A minibinder for an SRPBCC family protein from Microbacteriaceae

A tryptophan on a helix of the target, an SRPBCC family protein from Microbacteriaceae, offers its broad ring to the binder. A second tryptophan, prolines and a leucine extend this nonpolar patch, which lies beside a beta sheet. No experimental measurements enter here: structures and binding outcomes are all computed predictions.

Target sequence: MYVQLKFAMDTPADAAWRALRSVAVVRELYSPLVDVRPLGDFVPDGDGTPIELENLEAVRTMWEPGSVECRARLFGIIPLGRQVIRVGFEQAEEGRTNLFVDTGGATAGPLALLSGWRHRMAVAPLPGDPSRTLWRDRVEFHGPMAPLYWPVLWALWQWRGRRIRALAPGWAQRADA

Starting binder, two helices joined by a short loop: MKKEELAKLMQELKEVFEKIESAQNDNFDSDGVDDDGGVFYVVIKNFKKIMRLERKILIILFFFF

Co-folded model of the target and the binder:
Amino acid sequence: MYVQLKFAMDTPADAAWRALRSVAVVRELYSPLVDVRPLGDFVPDGDGTPIELENLEAVRTMWEPGSVECRARLFGIIPLGRQVIRVGFEQAEEGRTNLFVDTGGATAGPLALLSGWRHRMAVAPLPGDPSRTLWRDRVEFHGPMAPLYWPVLWALWQWRGRRIRALAPGWAQRADA
Amino acid sequence: MKKEELAKLMQELKEVFEKIESAQNDNFDSDGVDDDGGVFYVVIKNFKKIMRLERKILIILFFFF
């Protein structure tokens, strides 16, 4: 089963894709509802150099294909457990669409009862208005208890959608690198 | 008895989510953004039934503690 969002947002697609590749920005999407912090070094796929925990929290750190364990806290206080974020990048629709794919999942806490966690965030130029972005965001989750989590995850995705739309205009302004 | 009631409630909940998932699949593949409002409406229209089923299931699960 899954929950999803689809909407237009006020930023060019290249700015949205660059923002989505930022470790700091991904944390902002959950804040202040859920505080997500890495617990160790980022382990890249293949022969890449690990990104040390201290550097993962730096403002300019970018995601690479690989994984990191994190902990999550509701309002920064209530422990929700541990999650692995396993990052992959894909392209679709003849290269128009860039996807950030997380195939990790919870390793401890209530969400660890779920399986098959697959979170895809897709960004593309909005058809008919290339100055804006079509945002598509789907999380898949499975297991015997998955239906019980659906309303909570749906609510969290509504929060994320509100955050994404609020933050997106500032992403074009941060395109100074 | 409680196991049978739980299985029935889980099946009812599954059927509601299958309806929502069908609407979500059609919306996700389209290029239009106004279709997302349609999926939200399907969720809201069914929200009372979802919460009723969730409450019943949670009460049964709590009772086994």

Variant 1. The binder mutations are Phe28Lys and Glu54Lys. Phe28, late in the first helix, rests against target Gln4, Arg136 and Arg138, while Glu54, in the second helix, lies on target Leu148 and Pro151. Note on this pair: it weakens predicted affinity for the target, so the starting design stays. No reliable bound structure emerges. A lysine facing two arginines may be repelled, but either mutation could be responsible.

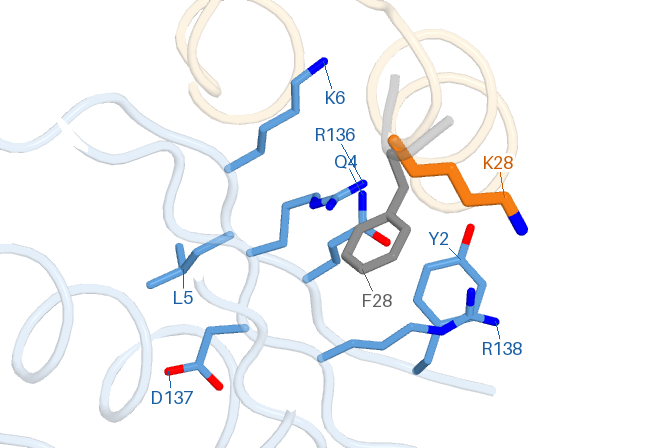
Phe28Lys, with the old side chain in gray, the new one in orange, and target residues including Gln4, Arg136 and Arg138 in blue. Each close-up shows one of several predicted models, with close polar atoms joined by dashes; the description keeps to bonds found in a majority of the models.

Variant 2. Ser30Ala changes a loop residue that hydrogen-bonds to target Lys6 through both backbone and side chain. Ile57Leu changes a second-helix residue touching target Leu148. Predicted binding call: weakened relative to the starting design, which remains the best design so far. The binder's placement is uncertain. Loss of the serine hydroxyl and altered branching against Leu148 are both plausible costs.

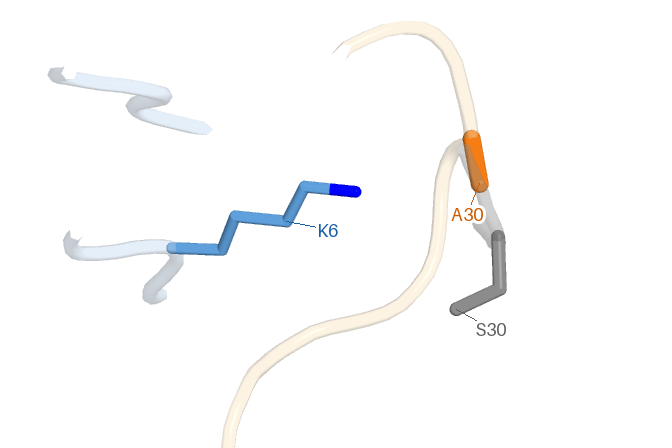
Ser30Ala beside target Lys6.

Variant 3. Phe28Trp, Asp36Gln and Val43Ile come together. Phe28 sits on target Gln4, Arg136 and Arg138. In the second helix, Asp36 touches target Lys6 and hydrogen-bonds to its backbone, and Val43 meets target Trp150 and Trp154. This variant gains predicted affinity and becomes the best design so far. Trp28 spreads across target Arg120, Ala122, Arg136 and Arg138, with a hydrogen bond from its backbone to Arg136. Gln36 touches target Leu5 and hydrogen-bonds to Trp154, Gln158 and the backbone of Gln4, while Ile43 keeps both tryptophan contacts. The larger ring probably suits the flat arginine groups, and glutamine can reach both strand and helix, though their separate contributions are unknown.

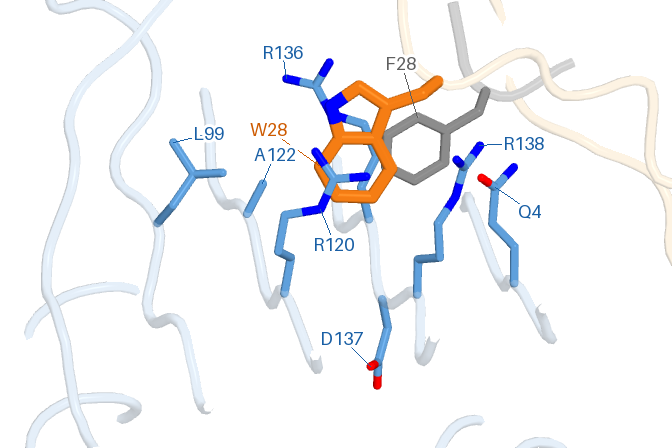
Phe28Trp among target residues including Arg120, Ala122, Arg136 and Arg138.

Variant 4. The mutations are Glu21Lys and Val33Asp. Glu21, in the first helix, contacts target Met1 and Tyr2 and hydrogen-bonds with the latter. Val33 begins the second helix against target Phe7. There is reason to expect much weaker binding, and the pair is dropped. Neither new residue holds a steady contact, and binder Ser30 loses a hydrogen bond to target Lys6. Aspartate likely suits the nonpolar contact poorly, and lysine cannot accept hydrogen bonds as glutamate's side chain does.

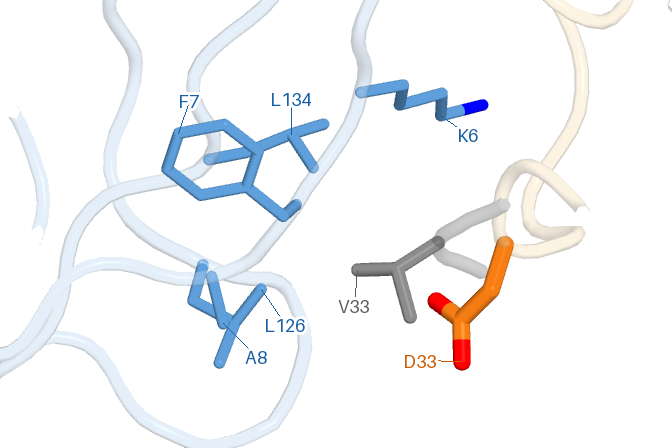
Val33Asp with target Lys6, Phe7, Ala8, Leu126 and Leu134.

Variant 5. Phe40Met replaces a second-helix ring that leans on target Trp154. Note on Phe40Met: it leaves predicted affinity about as is, and Phe40 stays. Methionine also reaches Trp154, although a few contacts elsewhere lapse. An aromatic ring therefore seems unnecessary here.

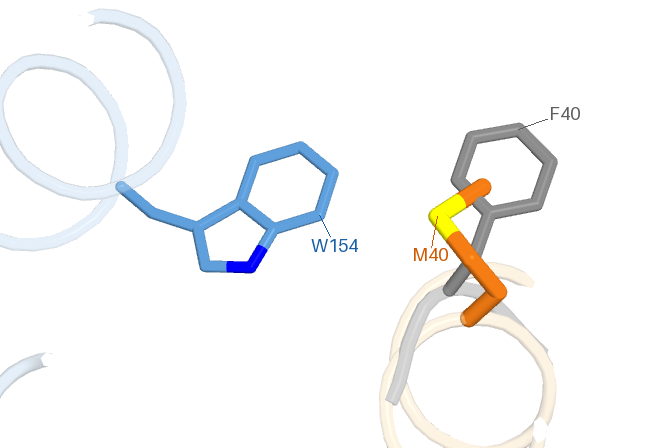
Phe40Met next to target Trp154.

Variant 6. Met10Pro accompanies Gln36Phe. Met10, in the first helix, covers target Met145, Pro147 and Leu148, and Gln36 hydrogen-bonds to target Gln4, Trp154 and Gln158. Predicted binding call: greatly weakened relative to the best design so far, so neither is kept. The complex cannot be modelled with confidence. Proline may disrupt the helix, and phenylalanine has no way to replace the amide's hydrogen bonds.

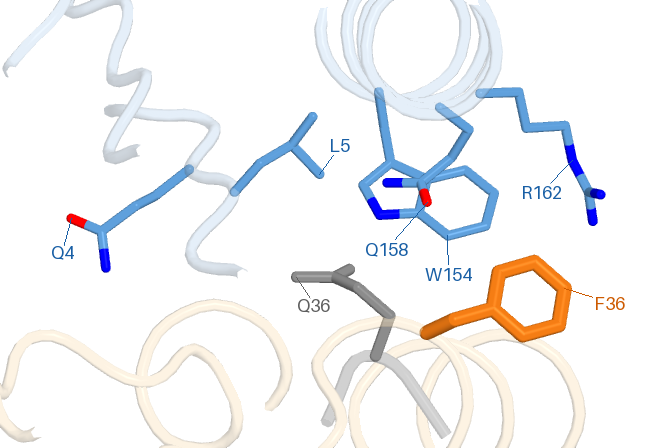
Gln36Phe with target Gln4, Leu5, Trp154, Gln158 and Arg162.

Variant 7. Trp28Gln changes the residue lying across the target's arginines, and Ile43Lys changes the one against target Trp150 and Trp154. This variant suffers a large loss of predicted affinity and is set aside. With no dependable bound structure, the reason is conjecture: glutamine offers less packing surface, and lysine brings a charge to a nonpolar patch.

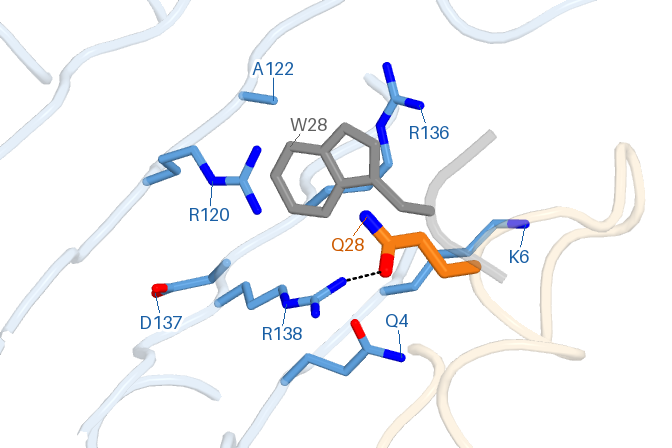
Trp28Gln with target residues including Arg120, Arg136 and Arg138.

Variant 8. Leu13Phe and Ile20Asn both fall in the first helix, where Leu13 touches target Pro147 and Ile20, in the starting complex, touches target Trp150. There is reason to expect that they make binding much weaker, and both are discarded. The new contacts are uncertain. Phenylalanine may crowd the proline, or asparagine may be too polar beside the tryptophan.

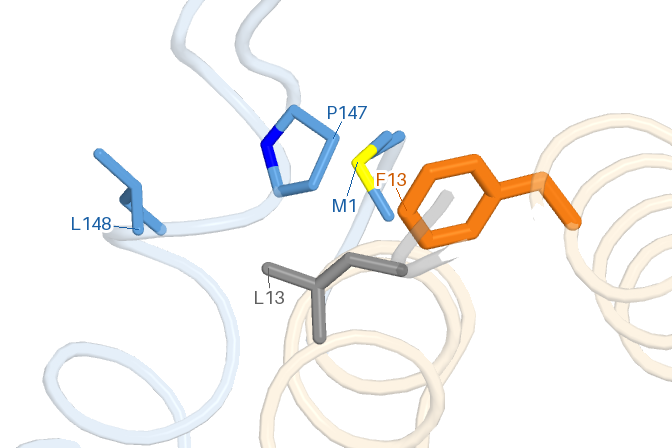
Leu13Phe, with the variant laid onto the earlier design's pose, near target Met1, Pro147 and Leu148.

Variant 9. Glu54Leu alters a residue that now only grazes target Leu148 and Pro151. Note on Glu54Leu: it leaves predicted affinity roughly unchanged and is not carried forward. Leucine merely brushes Leu148, and binder Gln24 and Gln36 lose some contacts. The position is probably too peripheral for added hydrophobicity to pay.

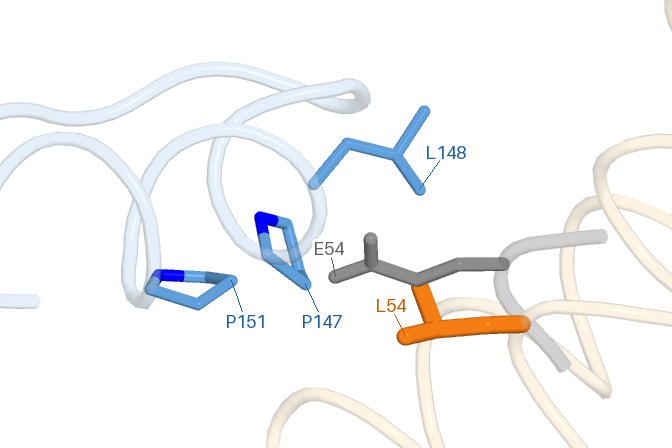
Glu54Leu near target Pro147, Leu148 and Pro151.

Variant 10. The mutations are Met10Leu, Glu21Tyr and Trp28Gln. On the target, Met10 touches Met145, Pro147 and Leu148, Glu21 engages Met1 and Tyr2, and Trp28 covers the arginine cluster. Predicted binding call: weakened relative to the best design so far, which stands. Leu10 and Tyr21 preserve most of the old contacts, but Gln28 leaves the arginines and only skims target Gln4 and Lys6. Binder Asn27 and Ser30 also lose hydrogen bonds to Lys6. Removal of the tryptophan is the likeliest cause, although it is not tested alone.

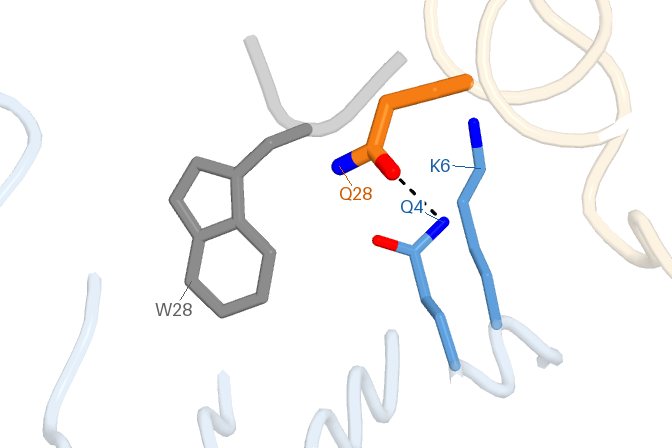
Trp28Gln, with the old binder laid onto the new pose, near target Gln4 and Lys6.

Variant 11. Met10Gln, Val33Leu and Gln36Glu are combined. Met10 lies on the patch around target Pro147, Val33 meets target Phe7, and Gln36 links target Gln4, Trp154 and Gln158. This variant is predicted to lose affinity sharply and is dropped. Gln10 shifts to target Pro144 and hydrogen-bonds to its backbone, Leu33 retains Phe7, and Glu36 trades the glutamine's contacts for a salt bridge with target Arg165. The new polar contacts apparently fail to repay those lost.

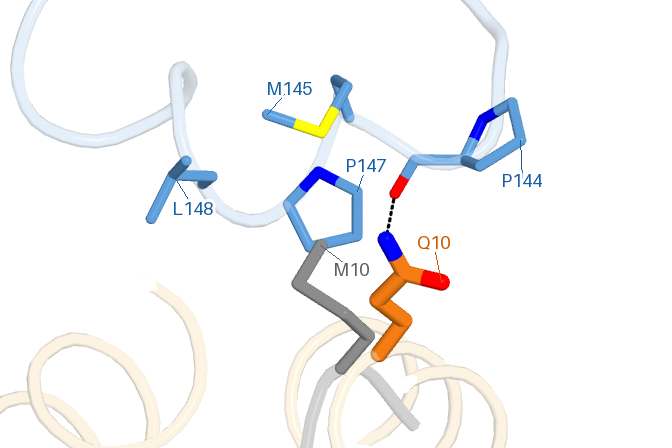
Met10Gln with target Pro144, Met145, Pro147 and Leu148.

Variant 12. Met10Lys, Asp26Glu and Asn27Ser all alter the first helix. Met10 contacts the target's Pro147 patch, Asp26 touches target Tyr2 and forms a salt bridge with Arg138, and the backbone of Asn27 hydrogen-bonds to target Lys6. There is reason to expect far weaker binding, so none is retained. No trustworthy placement is found. A charge on the nonpolar patch could be costly, as could a displaced salt bridge.

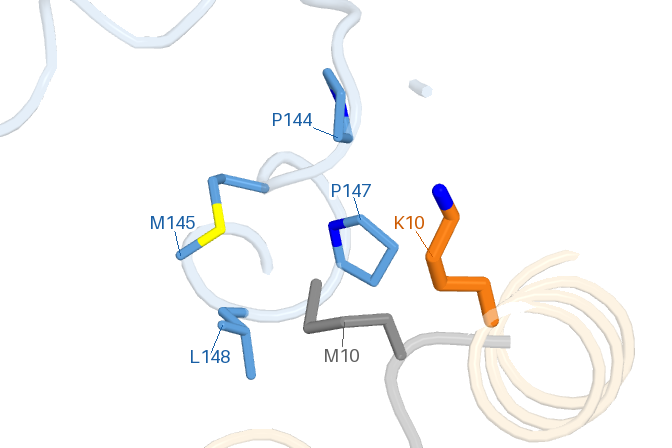
Met10Lys with target Pro144, Met145, Pro147 and Leu148.

Variant 13. Gly32Asp changes a loop residue whose backbone hydrogen-bonds to target Lys6, and Phe40Gln replaces the ring against target Trp154. Note on this pair: it improves predicted affinity, and both mutations join the best design so far. Asp32 keeps the backbone bond, while Gln40 makes only glancing contact with target Leu5, Trp154 and Gln158. Binder Gln24 regains packing and a hydrogen bond with target Gln4, and Trp28 adds target Asp137, but Met10 leaves target Met145 and Leu148. The binder may be settling toward the sheet, though neither mutation can be credited alone.

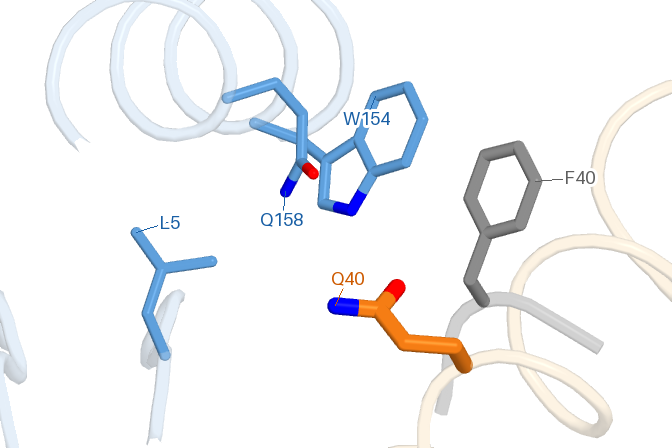
Phe40Gln, with the old binder laid onto the new pose, near target Leu5, Trp154 and Gln158.

Variant 14. Gly38Lys changes a second-helix position with no lasting target contact. Predicted binding call: improved relative to the best design so far, and the mutation is kept. Lysine makes no steady contact either, so the interface does not explain the gain. Replacing a flexible glycine may stabilize the helix, and a positive charge may complement the binder's nearby aspartates.

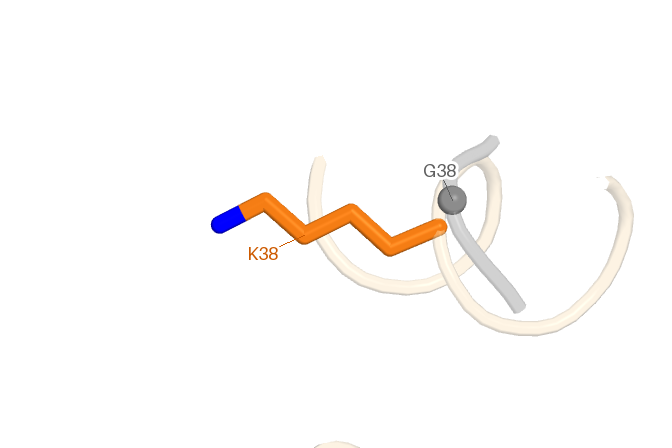
Gly38Lys, with no target residue close enough to draw.

Variant 15. The mutations are Phe17Tyr, Val33Pro and Asp35Ser. Phe17, in the first helix, nestles against target Met1, Pro147 and Trp150. In the second, Val33 touches target Phe7 and Ala8, and Asp35 brushes target Lys6. This variant loses a great deal of predicted affinity and is discarded. Tyr17 keeps the ring's contacts and adds target Pro151, but Pro33 and Ser35 have no stable partners, and binder Asn25 and Trp28 lose contacts with target Arg138 and Arg120, respectively. Proline may reshape the junction between loop and helix, though the other mutations could contribute.

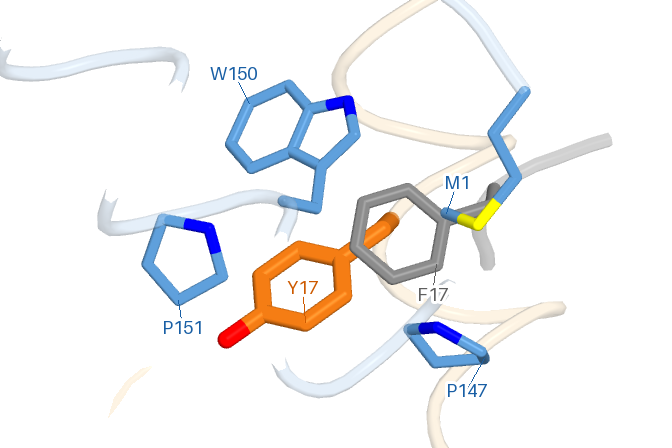
Phe17Tyr with target Met1, Pro147, Trp150 and Pro151.

The overall best is variant 14, carrying Phe28Trp, Gly32Asp, Asp36Gln, Gly38Lys, Phe40Gln and Val43Ile. Its interface is confidently modelled, and its predicted binding is far better than that of the starting design.

Final sequence: MKKEELAKLMQELKEVFEKIESAQNDNWDSDDVDDQGKVQYVIIKNFKKIMRLERKILIILFFFF

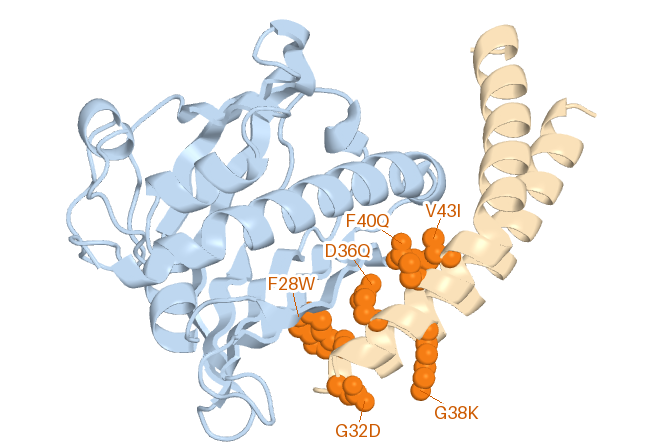
The final complex, with the target in pale blue, the binder in pale orange, and side chains that differ from the start as orange spheres.

The predictions favor a binder that holds both the target's sheet and its nonpolar helix. On the sheet, they favor tryptophan at binder position 28 across the arginines, valine at 33 against target Phe7 and Ala8, and neutral glutamine at 36. Binder positions 24, 27, 30 and 32 supply backbone hydrogen bonds to target Gln4 or Lys6. Against the target helix, they favor nonpolar side chains at 13, 17, 43 and 57, covering Pro147, Leu148, Trp150 and Trp154. Position 40 needs no ring, 54 tolerates glutamate or leucine, and 38 does better with lysine than glycine.

The predictions disfavor lysine or glutamine at 28, polar replacements at 10, 20, 33 and 43, proline at 10 or 33, lysine at 21, and phenylalanine or glutamate at 36. These cautions all come from combined mutations, so each remains an inference about the individual position.